Designing a minibinder against a helix-turn-helix regulator

The target is a helix-turn-helix transcriptional regulator from Eubacteriales.

Target sequence: MCITTKLRTLRLEYGVSLTELAERGGVSNQLISRMELGDVPRTEHKEVLAAAALSGVIAARRASLDGLERNYQASKGQLLIPMEDNDHEL

Starting binder sequence: SSEEKAKEQFKEAYKIAKEYLKAKAEGDLEELAKKEEYLGKIAKIAKKVEEEAAEEAAEKYAYLIALLLLIVNNGDEEALKKILKFIKEEEKQ

Modelled complex:
Amino acid sequence: MCITTKLRTLRLEYGVSLTELAERGGVSNQLISRMELGDVPRTEHKEVLAAAALSGVIAARRASLDGLERNYQASKGQLLIPMEDNDHEL
Amino acid sequence: SSEEKAKEQFKEAYKIAKEYLKAKAEGDLEELAKKEEYLGKIAKIAKKVEEEAAEEAAEKYAYLIALLLLIVNNGDEEALKKILKFIKEEEKQ
């Protein structure tokens, strides 16, 4: 059977790495990969693991965008002020 | 022993989740802004359980900790009911 899962389809469509899913779901990259390729039985337990991982990524991205917007609003008119940056500004 | 270790890890994750849910019920905006910190702590515990526990214990407690992640992240009512059922069953022993 040529199998892909909805999890894999969504992950790839929205540019989510296996590492992001694994970190947010508290599981190994290997387990997430096996789940999204259909290499483990589809059970309620695995559906919950997948849901936790994907919703965790969604929440992290929302928090990141919220932070970016707050910093933008606080920096209006000053986006181009010089800043110290150890890696890029010497 | 492996079961007992995983159970203790779950109890720690559960404590962290309860702290967040208490802050939510009290309207503690400062703590609610730390949602990602709570989720990160719980996810790290879940990963330890998966990596360190025997396969049967790991599957059981990783699932229970994933329910905690859904509760904290989404307010998932189905996950909450399952956690409360598990807690009640443990108290009967």
């Amino acid at each position: 059977m040529c199998i892909t899962t909805k999890l894999r389809t969504l992950r790839l469509e929205y540019g989510v790495s296996l590492t992001e899913l694994a970190e947010r779901g508290g599981v190994s990259n290997q387990l997430i990969s096996r789940m999204e390729l259909g290499d483990v039985p589809r059970t309620e337990h695995k559906e919950v693991l997948a849901a936790a991982a994907l919703s965790g990524v969604i929440a992290a991205r929302r928090a990141s965008l919220d932070g970016l917007e707050r910093n933008y609003q606080a920096s209006k008119g000053q986006l181009l002020i010089p800043m110290e940056d150890n890696d890029h500004e010497l | 022993s492996s079961e007992e270790k995983a159970k203790e890890q779950f109890k720690e994750a559960y404590k962290i989740a309860k702290e967040y849910l208490k802050a939510k019920a009290e309207g503690d905006l400062e703590e609610l802004a730390k949602k990602e910190e709570y989720l990160g702590k719980i996810a790290k515990i879940a990963k330890k359980v998966e990596e360190e526990a025997a396969e049967e214990a790991a599957e059981k407690y990783a699932y229970l900790i994933a329910l905690l992640l859904l509760i904290v992240n989404n307010g998932d009512e189905e996950a909450l009911k399952k956690i409360l059922k598990f807690i009640k069953e443990e108290e009967k022993q």

All structures and outcomes here are a model's predictions, plausible but unconfirmed by experiment.

1. What happens with aspartate in place of the binder's Lys47, which rests against the target's Gly26 and shares a backbone hydrogen bond with it? Predicted affinity falls, and the starting design remains the incumbent, the best so far and the base for the next mutant. The model cannot place this mutant reliably. Aspartate could make the same backbone bond, so its shorter reach or reversed charge may be at fault.

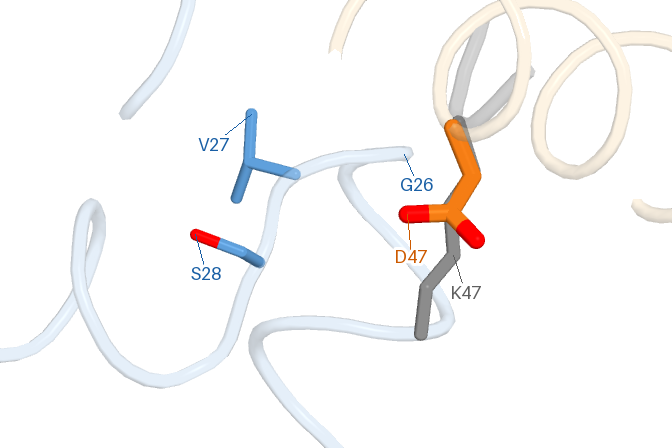
Aspartate (orange) in place of the binder's Lys47 (gray), with the target's Gly26, Val27 and Ser28 (blue). Each close-up shows one of several predicted models, with close polar atoms joined by dashes; the text counts only contacts that most of the models share.

2. Can the binder take phenylalanine in place of Leu67, which touches the target's Val48, together with valine in place of Leu70, which touches the target's Ala51 and Ala52? The modelled interface deteriorates sharply. No dependable arrangement emerges. Both substitutions are hydrophobic, suggesting a problem of shape, though neither can be blamed alone.

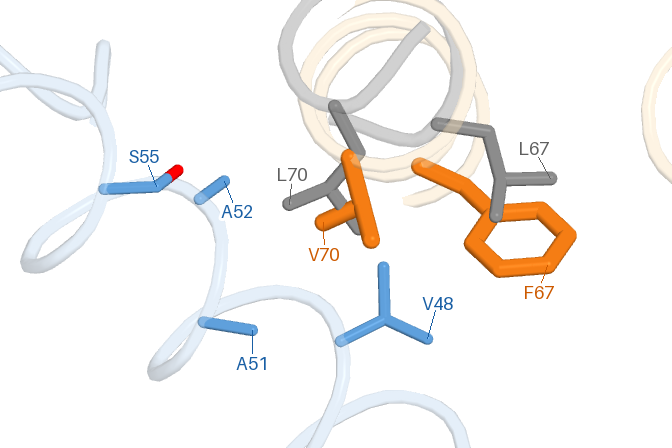
Phenylalanine and valine in place of Leu67 and Leu70, with target residues Val48, Ala51 and Ala52.

3. The binder's Glu59 forms a salt bridge with the target's Lys46, so what does aspartate do in its place? Predicted affinity rises, and this mutant becomes the incumbent. Asp59 keeps the bridge and also touches and hydrogen-bonds to the target's His45, although the binder's Glu50 loses a hydrogen bond to the target's Ser28. Being one carbon shorter probably positions the acid to serve both neighbours.

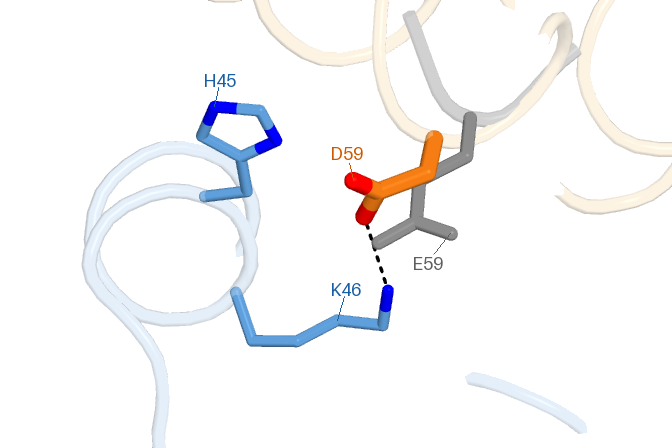
Aspartate in place of Glu59, with the target's His45 and Lys46.

4. How about proline in place of the binder's Ala66, which sits against the target's Val48 and Leu49? Predicted affinity drops steeply. The model finds no convincing complex. Proline lacks the amide hydrogen needed for helical bonding and probably distorts the binder's third helix.

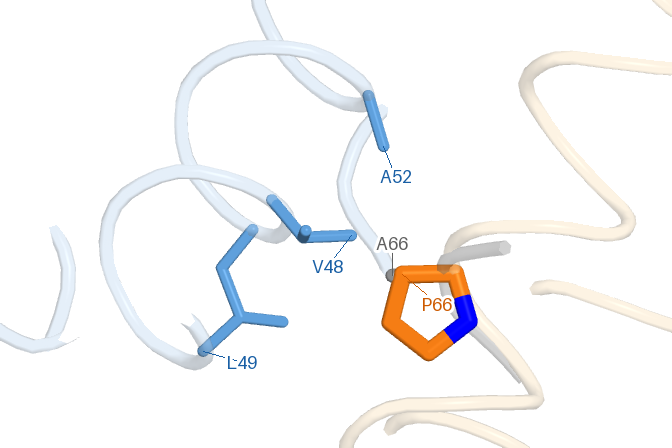
Proline in place of Ala66, with the target's Val48, Leu49 and Ala52.

5. What comes of glutamine in place of the binder's Leu69, which contacts the target's Gly25 and Ala52? The modelled interface deteriorates. Gln69 still meets Ala52 and hydrogen-bonds to the backbone of the target's Arg24, but it leaves Gly25, and the binder's Asp59 no longer nestles against the target's His45. The new polar bond apparently does not repay the lost packing.

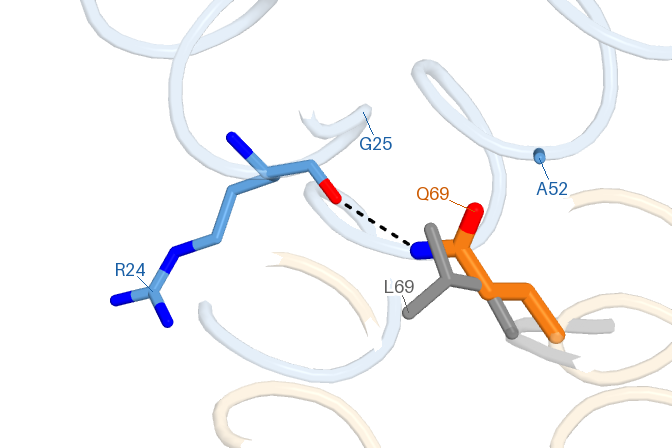
Glutamine in place of Leu69, with the target's Arg24, Gly25 and Ala52.

6. Does anything change with serine in place of the binder's Lys60, which only grazes the target's His45? Predicted affinity decreases greatly. Serine grazes His45 too, but the binder's Asp59 loses its salt bridge to the target's Lys46, while its Glu36 gains contact with the target's Ala63. Serine is a weaker helix former and may unsettle the turn that holds Asp59.

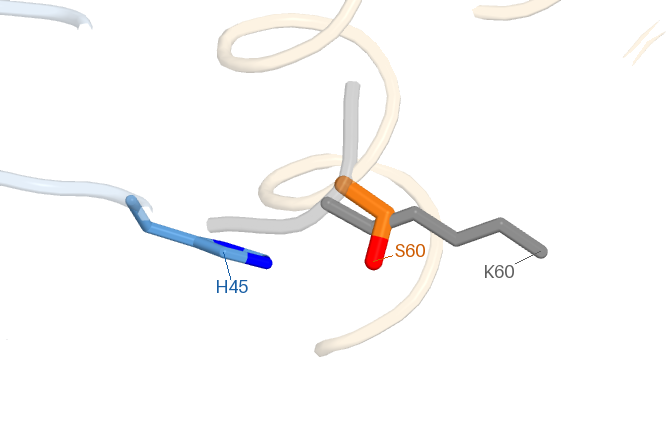
Serine in place of Lys60, with the target's His45.

7. What if the binder has lysine in place of Ala43, which skims the target's Glu23, Arg24 and Gly26, plus glutamate in place of Lys47, the backbone partner of Gly26? The result is a large fall in predicted affinity. The binder's position becomes uncertain. Together with the first mutant, this hints that acids suit position 47 poorly, but Lys43 could also be responsible.

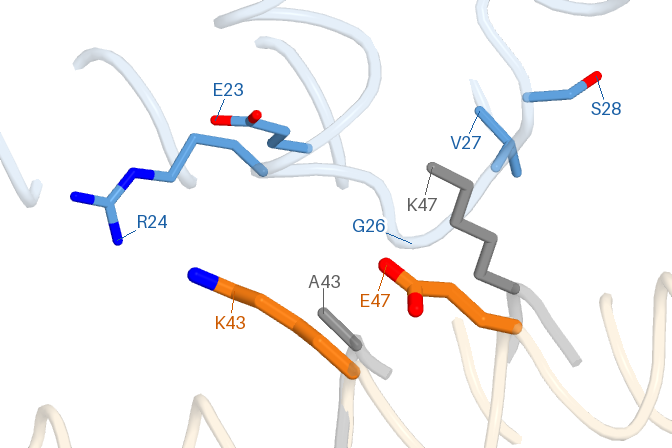
Lysine and glutamate in place of Ala43 and Lys47, with target residues including Glu23, Arg24 and Gly26.

8. The binder's Ala62 scarcely reaches the target's Leu49, so how does leucine fare in its place? The modelled interface improves, and Leu62 joins Asp59 in the incumbent. Leucine presses against Leu49, probably filling space that alanine leaves empty. The binder's Lys47 and Glu50 also gain contact with the target's Val27, and Glu50 recovers its hydrogen bond to the target's Ser28.

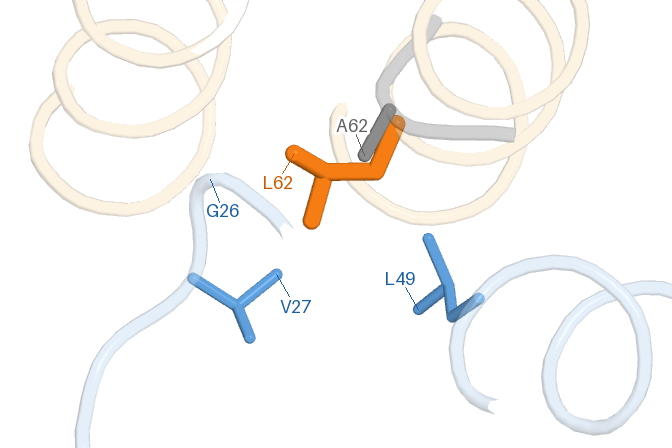
Leucine in place of Ala62, with the target's Gly26, Val27 and Leu49.

9. What follows from leucine in place of the binder's Glu36, the salt-bridge partner of the target's Arg24? Predicted affinity falls sharply. Leu36 meets the target's Ala59 and Ala60 instead. The binder's Leu32 reaches the target's Ala63 and its Asn73 bonds to the target's Ser55, while its Lys47 leaves the target's Val27. The lost charge pair seems to outweigh the gains.

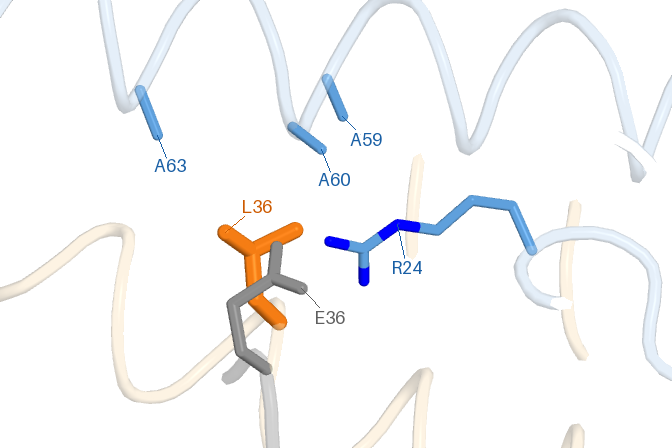
Leucine in place of Glu36, with the target's Arg24, Ala59, Ala60 and Ala63.

10. Will histidine serve in place of the binder's Tyr63, which lies against the target's His45 and Val48? Predicted affinity decreases. Histidine touches the same residues, so the contacts do not explain the loss. Its smaller ring may cover them less well.

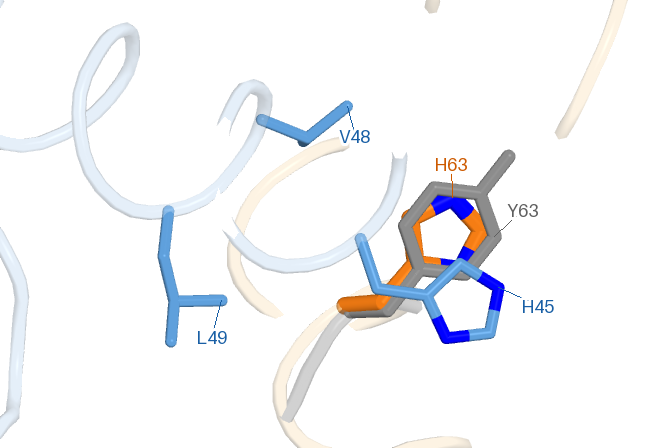
Histidine in place of Tyr63, with the target's His45, Val48 and Leu49.

11. How does the binder respond to threonine in place of Asp59, which engages the target's His45 and Lys46, along with asparagine in place of Tyr63, which covers the target's His45 and Val48? The modelled interface deteriorates badly. No trustworthy placement is found. Losing both the charge and the ring probably loosens the hold around His45, though their shares cannot be separated.

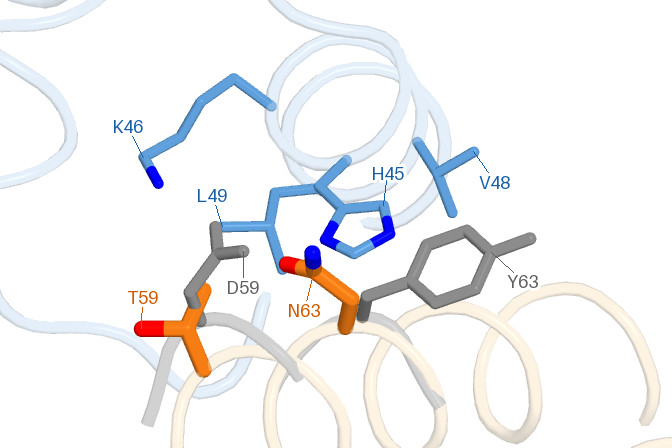
Threonine and asparagine in place of Asp59 and Tyr63, overlaid on the earlier pose with the target's His45, Lys46 and Val48.

12. What about alanine in place of the binder's Gln9, which has no regular target contact, and tyrosine in place of its Ala43, which brushes the target's Glu23 and Gly26? Predicted affinity increases, and both substitutions enter the incumbent. Tyr43 lies across the target's Glu23, Arg24 and Gly26 and hydrogen-bonds to Arg24, while the binder's Asn73 gains contact with the target's Ala59. Ala9 stays out of the interface, making tyrosine the likelier cause, but neither is tested alone.

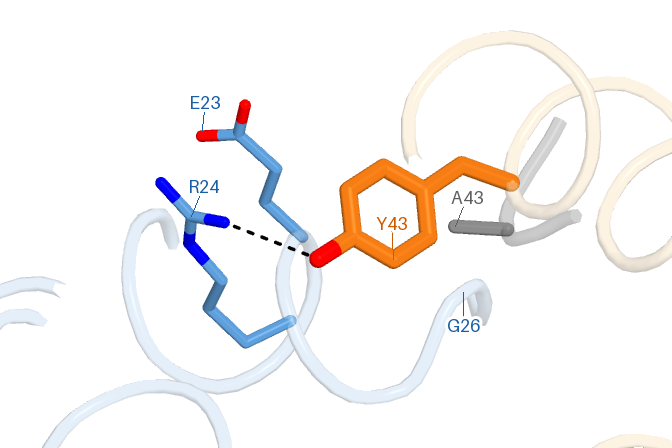
Tyrosine in place of Ala43, with the target's Glu23, Arg24 and Gly26.

13. Does lysine in place of the binder's Ala33, which makes no lasting contact with the target, have an effect? Predicted affinity falls a long way. Lys33 finds no partner either, yet the binder's Tyr43 loses the target's Gly26, and its Lys47 loses both the Gly26 backbone bond and contact with the target's Val27. The effect looks indirect, perhaps a shift of the binder's second helix.

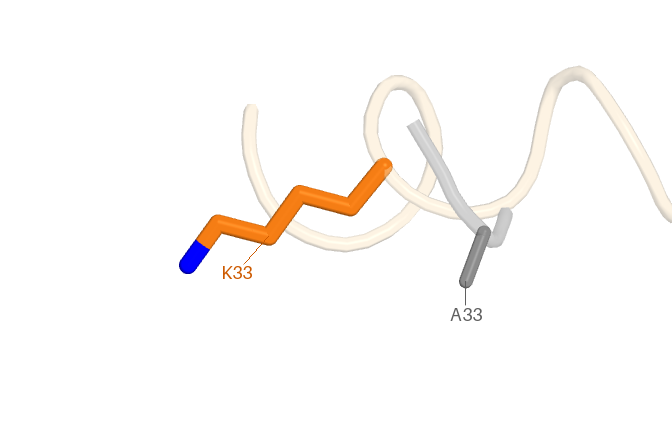
Lysine in place of Ala33, with the old binder overlaid on the new pose.

14. What happens on restoring glutamate in place of the binder's Asp59, which holds the target's His45 and Lys46? The modelled interface deteriorates greatly. The Lys46 salt bridge survives, but the His45 contacts vanish, as does the backbone bond between the binder's Lys47 and the target's Gly26. As in the third mutant, the length of the acid appears to matter.

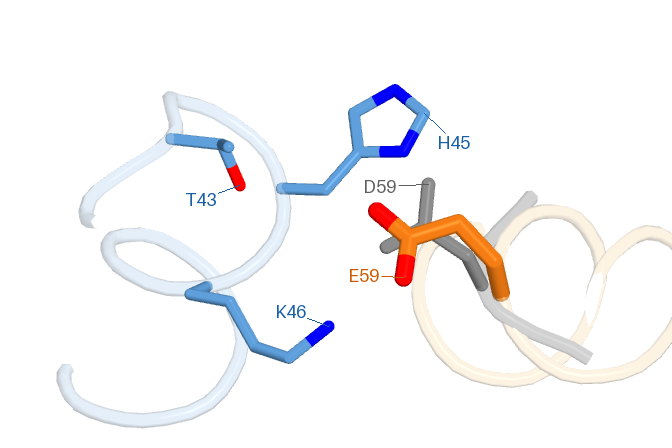
Glutamate in place of Asp59, with the target's Thr43, His45 and Lys46.

15. What do leucine in place of Ile42 and glutamate in place of Leu80 do, at two binder positions without consistent target contact? Predicted affinity is about the same, and the incumbent stays. Neither new residue engages the target, which probably explains the tolerance.

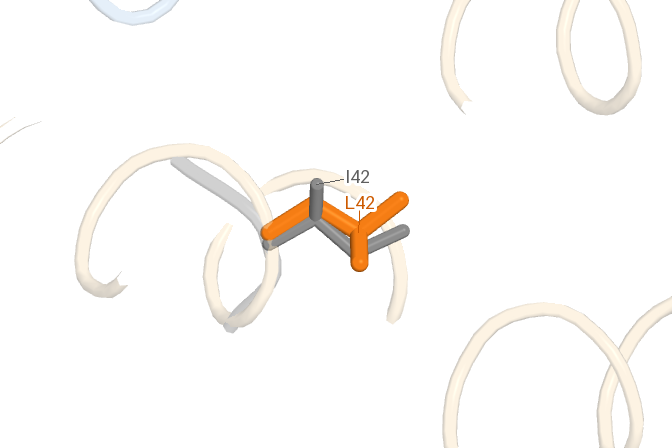
Leucine in place of the binder's Ile42.

16. How does valine do in place of the binder's Ala66, against the target's Val48 and Leu49? Predicted affinity decreases steeply. The model cannot settle on a complex. Valine branches close to the backbone and may crowd a spot sized for a methyl group.

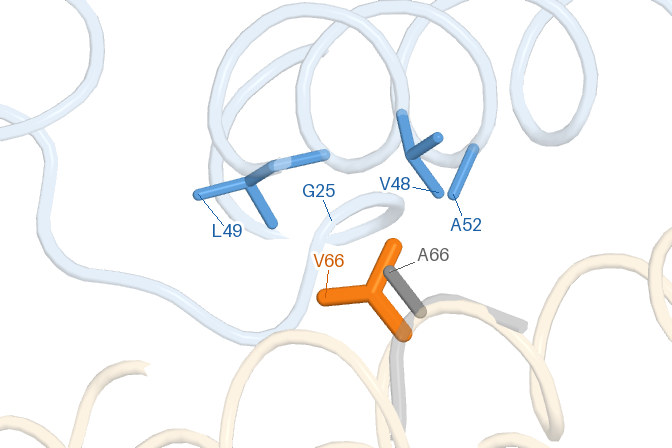
Valine in place of Ala66, overlaid on the earlier pose with the target's Gly25, Val48, Leu49 and Ala52.

17. Is there an effect from phenylalanine in place of the binder's Tyr38, which has no stable contact with the target? The modelled interface is essentially unchanged, so Tyr38 is kept. Phenylalanine also stays clear of the target, suggesting that the hydroxyl contributes little.

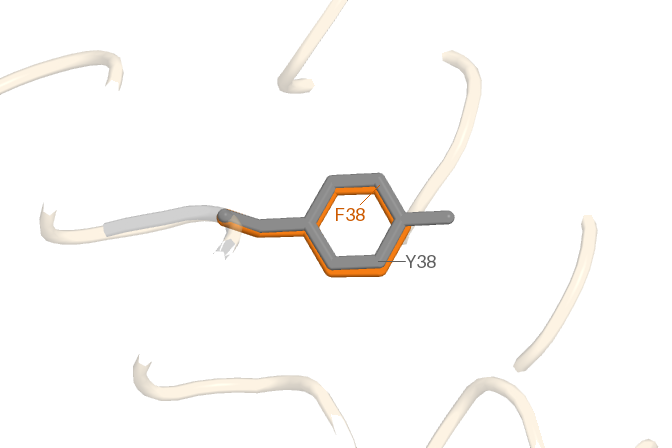
Phenylalanine in place of the binder's Tyr38.

18. Can glutamine stand in place of the binder's Leu70, which now touches the target's Ala52? Predicted affinity holds roughly level, and the incumbent keeps leucine. Gln70 preserves the contact, perhaps through the nonpolar stem of its side chain.

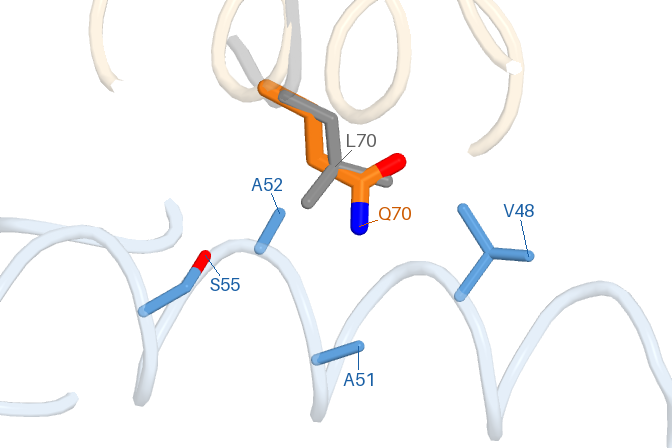
Glutamine in place of Leu70, with the target's Val48, Ala51, Ala52 and Ser55.

19. What does leucine bring in place of the binder's Ala66, beside the target's Val48 and Leu49? The modelled interface deteriorates severely. The mutant cannot be placed with confidence. Leucine is comfortable in helices, so lack of room is the simplest explanation covering proline, valine and leucine alike.

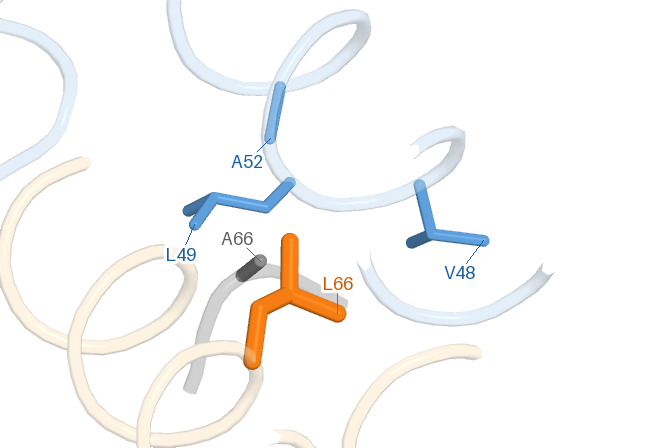
Leucine in place of Ala66, with the target's Val48, Leu49 and Ala52.

The best design overall is the twelfth mutant, carrying Ala9, Tyr43, Asp59 and Leu62. Its interface is modelled with confidence, and its predicted affinity is far above that of the start.

Final binder sequence: SSEEKAKEAFKEAYKIAKEYLKAKAEGDLEELAKKEEYLGKIYKIAKKVEEEAAEEAADKYLYLIALLLLIVNNGDEEALKKILKFIKEEEKQ

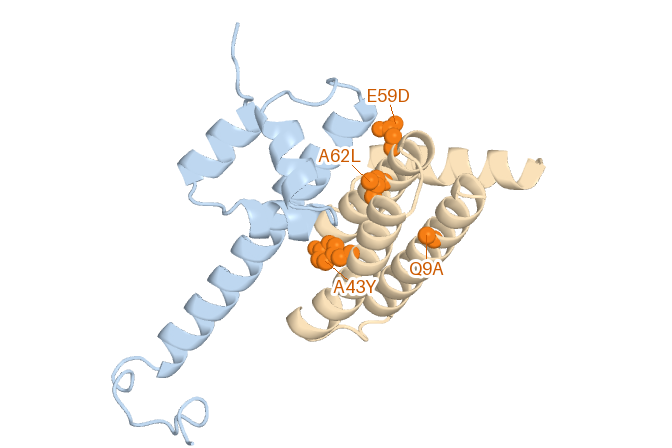
The final complex, with the target pale blue, the binder pale orange and the side chains that differ from the start as orange spheres.

The predictions favor a binder that meets this target mainly through its second and third helices. On the second, they favor glutamate at 36 to pair with the target's Arg24, probably tyrosine at 43 to cover the target's Glu23, Arg24 and Gly26, and lysine at 47 against the loop containing Gly26. The binder's Ala46 and Glu50 also meet that loop, and its Lys82 pairs with the target's Glu44, though these three are untested.

On the third helix, the predictions favor a short acid at 59 for the target's His45 and Lys46, and leucine at 62, which first meets the target's Leu49 and in the final model rests on its Val27. Tyrosine at 63, a small alanine at 66 and leucine at 69 each outperform the alternatives tried. The binder's Leu67 lies on the target's Val48, while position 70 accepts leucine or glutamine.

The predictions argue against proline or extra bulk at 66, an acid at 47, a longer acid at 59, and trading the salt bridge at 36 for hydrophobic contact. They also disfavor lysine at 33 and serine at 60, where residues with little or no target contact seem to support those that make it.